# Reading a minibinder's interface with the Obg domain

The target is the Obg domain of the GTPase Obg from Amoebophilus asiaticus: FDFIDEVKKYVQAGHGGPGVVHFRREKFVPKGGPDGGDGGKGGDIILKGNKQLSTLLHLKYRKHIVAEDGKSGEGGCRTGADGTSIILEVPLGTVAKDIDSGNILVDITEDGQQTILLHGGRGGQGNVHFKTPTQQAPRHAQPGESGEEGWIKLELKLL

The starting design is a 91-residue minibinder: SGYTAAMLEYMGRRMLSAVLRYIGDYMSDEEIEELRRTGKEIARRARSGELTLEDLRKIMLEVAKKYKKYFKDEEEFQQGLKDFEKIIRQY

A model of the two together, with the target as the first chain:
Amino acid sequence: FDFIDEVKKYVQAGHGGPGVVHFRREKFVPKGGPDGGDGGKGGDIILKGNKQLSTLLHLKYRKHIVAEDGKSGEGGCRTGADGTSIILEVPLGTVAKDIDSGNILVDITEDGQQTILLHGGRGGQGNVHFKTPTQQAPRHAQPGESGEEGWIKLELKLL
Amino acid sequence: SGYTAAMLEYMGRRMLSAVLRYIGDYMSDEEIEELRRTGKEIARRARSGELTLEDLRKIMLEVAKKYKKYFKDEEEFQQGLKDFEKIIRQY
């Protein structure tokens, strides 16, 4: 009863954090230039092969797996921290499929093999990146890109 | 004054992810798919200019109340609602 060879999971990689609109504050200067930093990258979802595992039982009751989002950018051109990735350890012979397409996304064949199942989103650019000769004080930033997500089937291949 | 369509869309996605972090392990596959449909509707309304921040707050409160039975207790539920406001403050 303790052998599980197939699980279905809704999996979300982290979203990229937003870039920020920010302006330098300098003594006696009423209009500082842009210094908004970028958002961090969202965390990835990674499969890792582990020869000590023989079943998917450790994943039976986790229906939803969500990696951490990247943090917002900050003033002073400071980039937000990247989101923490999630590593899912699986037996050798595990295949991950996108349920909607049927495509094989990952095939784990070796101990310690790490493969990105779903990519985290890129961080958004802060306003500093939009400065031009004709726009010295841009008032916009990018919000960041969504991480990948979907229904994933993990199957342990027999033989 | 205003939030861009992209900001509202991003807020909605993060709020739904937060719900799933609290309670997704207890939800049925059909309930999780319903949350995905809610996210698509939030995104559609944001892109068409039909979504305000107040609309987003109302939608997310309704989502949280609908699945309140999966939260451990009233304190966890209230913390989830506070997390929505933390997400908004990043913008």
């Amino acid at each position: 009863f303790d052998f599980i060879d197939e699980v279905k999971k809704y999996v979300q990689a982290g979203h990229g954090g937003p870039g920020v609109v920010h302006f330098r504050r300098e003594k006696f200067v009423p209009k500082g230039g842009p210094d908004g930093g970028d958002g961090g990258k969202g965390g990835d979802i990674i499969l890792k092969g582990n020869k000590q595992l023989s079943t998917l039982l450790h994943l039976k009751y986790r229906k939803h797996i969500v990696a951490e989002d990247g943090k917002s950018g900050e003033g002073g051109c400071r980039t937000g921290a990247d989101g923490t990735s999630i590593i899912l350890e699986v037996p050798l012979g595990t295949v991950a499929k996108d349920i909607d397409s049927g495509n094989i996304l990952v095939d784990i064949t070796e101990d310690g093999q790490q493969t990105i199942l779903l990519h985290g989103g890129r961080g958004g650019q802060g306003n500093v990146h939009f400065k031009t000769p004709t726009q010295q004080a841009p008032r916009h930033a990018q919000p960041g890109e969504s991480g990948e997500e979907g229904w994933i089937k993990l199957e342990l291949k027999l033989l | 004054s205003g939030y861009t369509a992209a900001m509202l869309e991003y807020m909605g996605r993060r709020m739904l992810s937060a719900v799933l972090r609290y309670i997704g392990d207890y939800m049925s596959d059909e309930e999780i798919e319903e949350l995905r449909r809610t996210g698509k509707e939030i995104a559609r309304r944001a892109r068409s200019g039909e979504l305000t921040l107040e609309d987003l707050r109302k939608i997310m409160l309704e989502v949280a109340k609908k699945y309140k039975k999966y939260f451990k207790d009233e304190e966890e539920f209230q913390q989830g609602l506070k997390d929505f406001e933390k997400i908004i403050r990043q913008y």

The target site combines strands carrying Lys8, Tyr10 and Trp151 with loops carrying His15, Pro18, Lys63 to Asp69, and Pro143 to Ser146. The binder's first helix lies mainly along the loops, while its second meets the strands. All structures and binding outcomes here are computational estimates, with none measured experimentally.

Each trial makes one mutation in the best binder so far, called the parent sequence.

## Trial 1: p.Asp29Tyr

Binder Asp29, in helix 2, forms salt bridges with target Lys8 and Lys63 and rests against Trp151. What happens when tyrosine takes its place?

Result: Predicted affinity is far lower, and Asp29 stays. No reliable bound arrangement emerges, so new contacts cannot be described. Lost charge pairing and added bulk are both plausible causes.

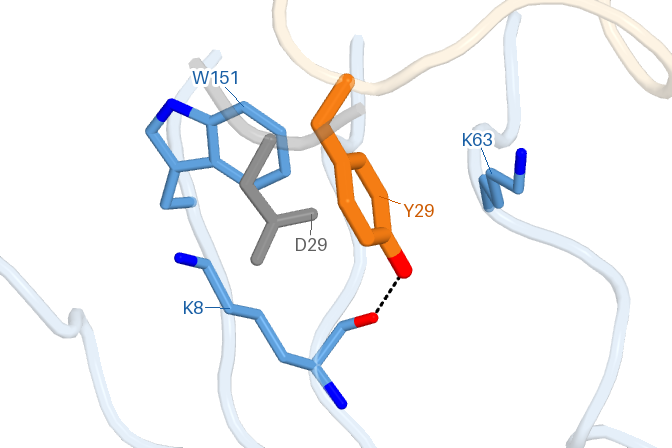
The p.Asp29Tyr mutation, with the old side chain gray, the new one orange, and target Lys8, Lys63 and Trp151 blue. Only one of the repeated predictions is pictured each time, with dashes for its possible hydrogen bonds; the text goes by what most predictions agree on, which may be fewer bonds.

## Trial 2: p.Gln90Glu

Binder Gln90, in helix 4, only grazes target Ser72. Does a negative side chain of similar size make a difference?

Result: The variant scores above the parent sequence and replaces it. Glu90 settles against Ser72, and binder Arg36 gains a salt bridge with target Glu149. Either contact could contribute.

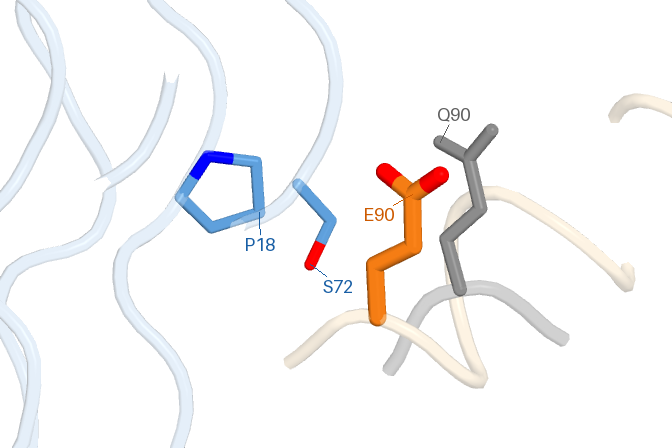
The p.Gln90Glu mutation beside target Pro18 and Ser72.

## Trial 3: p.Tyr91Phe

The binder's terminal Tyr91 lies against target Pro18 and Pro143 and hydrogen-bonds to the Pro143 backbone. What follows when phenylalanine removes its hydroxyl?

Result: Predicted affinity is lower, so Tyr91 remains. The ring keeps both proline contacts but loses the hydrogen bond. That loss probably outweighs a bond gained between binder Tyr10 and the target's Gly16 backbone.

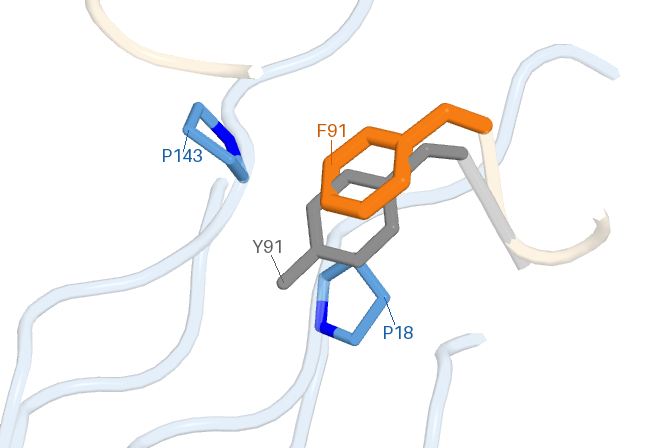
The p.Tyr91Phe mutation with target Pro18 and Pro143.

## Trial 4: p.Tyr91Gln

How does glutamine, polar but without a ring, compare with binder Tyr91 at those same prolines?

Result: It scores below the parent sequence and is set aside. The binder shifts, rearranging several helix 1 contacts, and Gln91 merely brushes target Ser72. Together, the two substitutions suggest that both ring and hydroxyl matter.

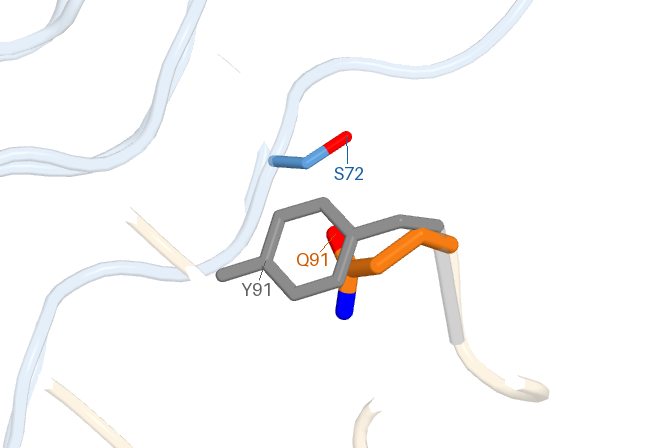
The p.Tyr91Gln mutation near target Ser72, with the old binder superimposed on the new pose.

## Trial 5: p.Arg14Phe

Binder Arg14, in helix 1, leans on target His15 and forms a salt bridge with Asp69. How does an aromatic ring fare here?

Result: Predicted affinity is lower, and Arg14 is retained. Phe14 hardly reaches Asp69. Losing the charge pair and the His15 contact is the likely cost, despite a new hydrogen bond from the binder's Leu20 backbone to target His64.

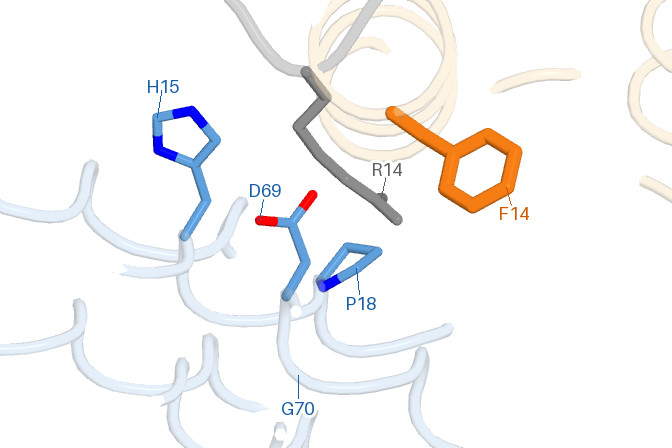
The p.Arg14Phe mutation with target His15, Pro18, Asp69 and Gly70.

## Trial 6: p.Arg13Ala

Next door, binder Arg13 hydrogen-bonds to target Ser146. What does trimming it to alanine do?

Result: This variant scores far above the parent sequence and takes over. The Ala13 backbone hydrogen-bonds to target His15, and binder Met7 meets target Pro143, although binder Ser17 loses its bond to target Gln12. A small side chain may let the helix sit more comfortably against His15.

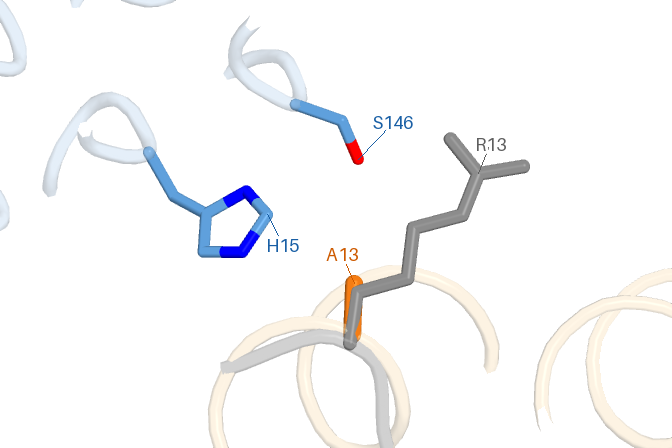
The p.Arg13Ala mutation beside target His15 and Ser146.

## Trial 7: p.Met27Leu

Binder Met27, in the loop after helix 1, hydrogen-bonds through its backbone to target Lys63. Does switching to leucine matter?

Result: Predicted affinity is far lower, so Met27 stays. The backbone bond survives, but binder Leu20 loses contact with target Tyr10 and Val66, and binder Ala6 replaces Met7 against target Pro143. Branched leucine may alter the binder's own packing and so disturb helix 1.

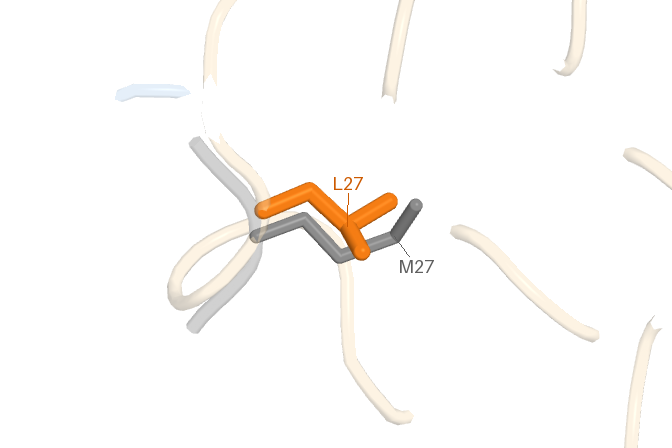
The p.Met27Leu mutation, with no target residue close enough to draw.

## Trial 8: p.Met27Tyr

And what if tyrosine replaces binder Met27, with its backbone link to target Lys63?

Result: The variant scores below the parent sequence and is dropped. Tyr27 only skims Lys63, without the hydrogen bond, and binder Glu90 loses its packing against target Ser72. Flexible methionine may fit this loop better than either a branch or a ring.

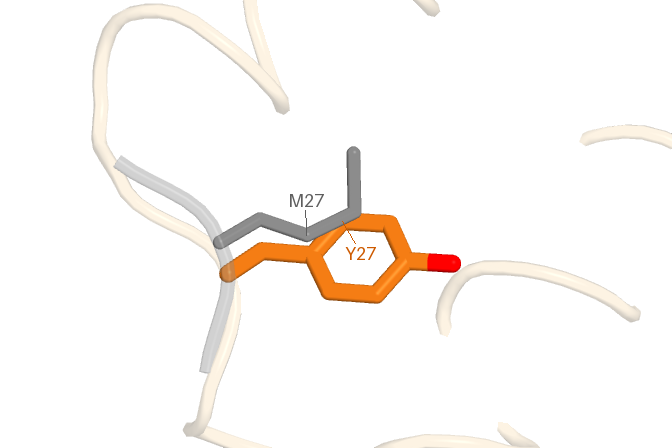
The p.Met27Tyr mutation, with no target residue near enough to appear.

## Trial 9: p.Tyr10Ala

The binder's own Tyr10, in helix 1, now lies across target Pro143, Gly144, Glu145 and Ser146. What is the effect of reducing it to alanine?

Result: Predicted affinity is higher, and Ala10 joins the parent sequence. It makes only glancing contact with Pro143 and Gly144, while binder Ala6 takes over from Met7 against Pro143. The contacts alone do not explain the gain; perhaps the ring crowds this loop.

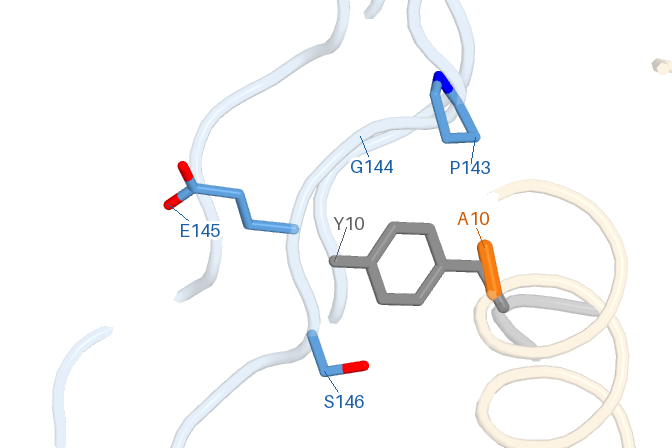
The p.Tyr10Ala mutation along target Pro143 to Ser146.

## Trial 10: p.Glu90Gln

Binder Glu90 rests against target Ser72. With two alanines now added to helix 1, what does restoring glutamine do?

Result: Predicted affinity is essentially unchanged, and Glu90 is kept. Gln90 also sits against Ser72, suggesting that the charge matters little in this background.

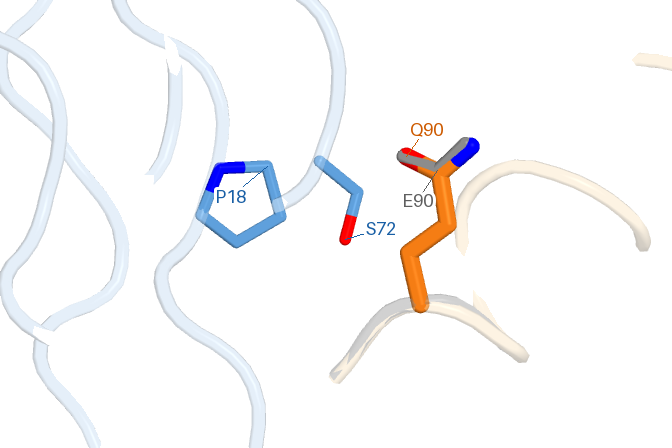
The p.Glu90Gln mutation with target Pro18 and Ser72.

## Trial 11: p.Lys65Glu

Binder Lys65, in helix 3, has no consistent contact with the target. Does reversing its charge register?

Result: The variant scores about level with the parent sequence, which stands. Glu65 finds no lasting target partner either, probably explaining the indifference.

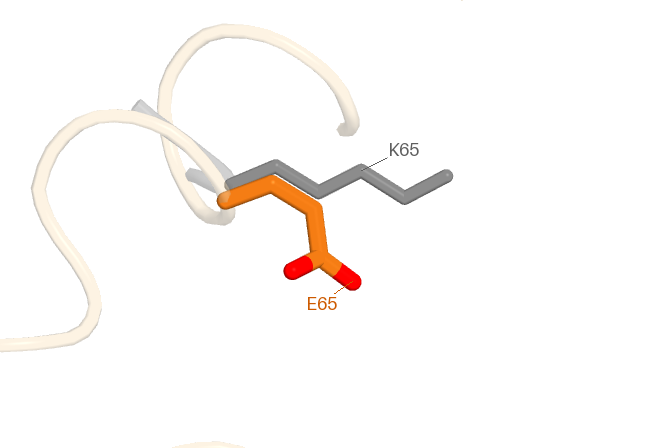
The p.Lys65Glu mutation, with no target residue within drawing range.

## Trial 12: p.Ser17Lys

Binder Ser17, in helix 1, hydrogen-bonds to target His15. What does a long, positive lysine bring?

Result: Predicted affinity is about the same, so Ser17 remains. Lys17 bonds to the backbone of the target's Ala13 and lies against its Val66 and Asp69. Elsewhere, binder Asp29 regains a salt bridge with target Lys63, but binder Arg21 and Arg36 each lose one, and binder Ala13 loses its bond to His15. These and other exchanges appear to cancel.

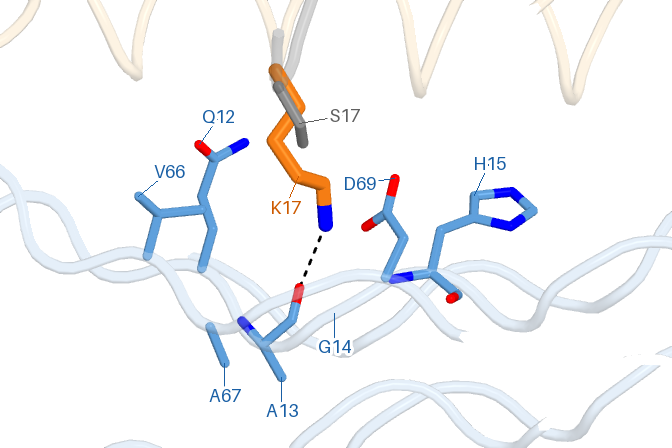
The p.Ser17Lys mutation among target Ala13, His15, Val66 and Asp69.

## Trial 13: p.Ala13His

Binder Ala13 bonds to target His15 through its backbone. How does histidine, with its polar ring, compare?

Result: It scores far below the parent sequence, and Ala13 stays. His13 touches target His15 and hydrogen-bonds to both it and Asp69. Among other changes, however, binder Ser17 loses its His15 bond and binder Leu20 leaves target Tyr10. As with arginine, bulk here may prevent the helix from seating well.

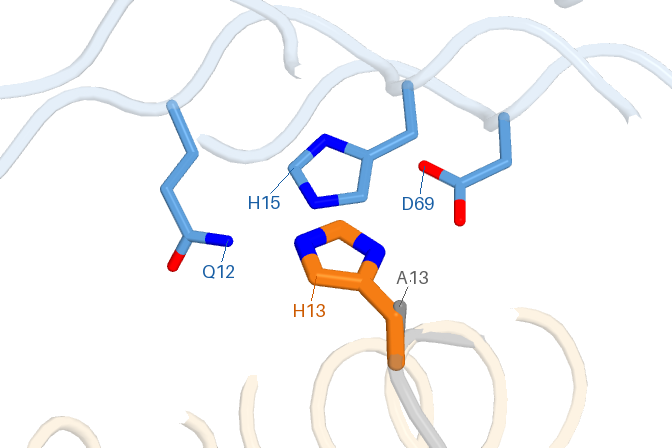
The p.Ala13His mutation with target Gln12, His15 and Asp69, the old binder overlaid on the new pose.

## Trial 14: p.Asp25Glu

Binder Asp25, late in helix 1, lightly touches target Lys63 and His64. Does one extra methylene change anything?

Result: The two designs score about alike, and Asp25 is retained. Glu25 makes the same faint contacts, so the added reach apparently buys nothing.

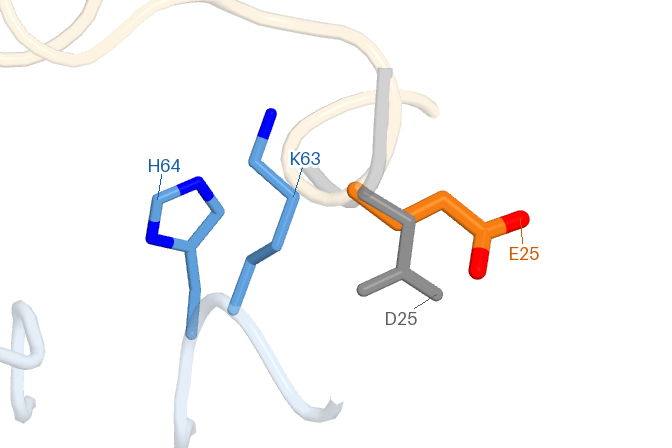
The p.Asp25Glu mutation near target Lys63 and His64.

## Trial 15: p.Met7Val

Binder Met7, early in helix 1, now just brushes target Ala141 and Pro143. What happens with a shorter, branched valine?

Result: Predicted affinity holds roughly steady, leaving Met7 in place. Val7 nestles against Pro143, but binder Ala6 loses its contact there and binder Tyr91 loses its hydrogen bond to that backbone. The trade seems even.

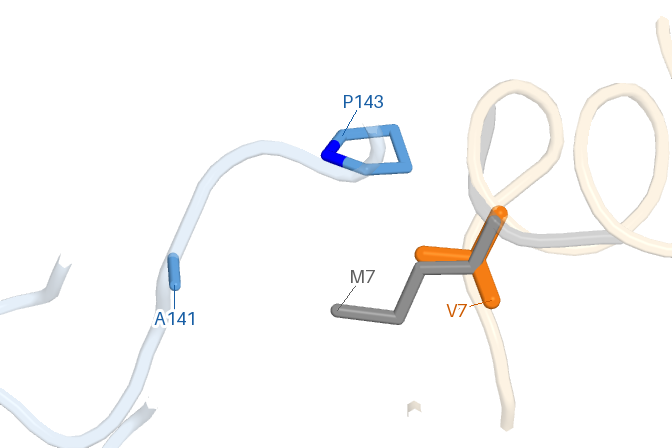
The p.Met7Val mutation beside target Ala141 and Pro143.

## The design with p.Tyr10Ala, p.Arg13Ala and p.Gln90Glu

The best design overall scores far above the start and has a confidently predicted interface. Its sequence is: SGYTAAMLEAMGARMLSAVLRYIGDYMSDEEIEELRRTGKEIARRARSGELTLEDLRKIMLEVAKKYKKYFKDEEEFQQGLKDFEKIIREY

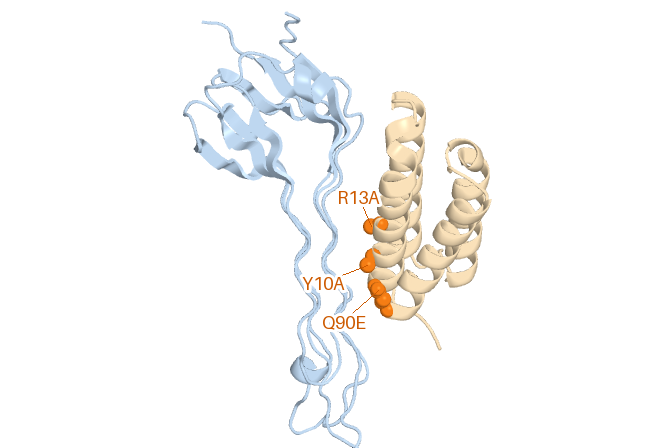
The whole final complex, with the target pale blue, the binder pale orange, and side chains differing from the start as orange spheres.

So what does this target want from a binder? In the predictions, binder Arg14 and Arg21 pair with target Asp69, while binder Leu20 covers target Tyr10 and Val66. Binder Asp29, Ile32 and Glu33 gather around target Trp151, and binder Arg36 pairs with target Asp100 and Glu149. Of these positions, only 14 and 29 are varied, and each favors its charged residue over the aromatic tried.

The predictions also favor small side chains at binder positions 10 and especially 13, flexible methionine at 27, and tyrosine's ring and hydroxyl at 91. Positions 7, 17, 25 and 65 tolerate the substitutions tried, as does 90 once both alanines are present. Above all, they argue against bulk at 13, leucine at 27 and tyrosine at 29.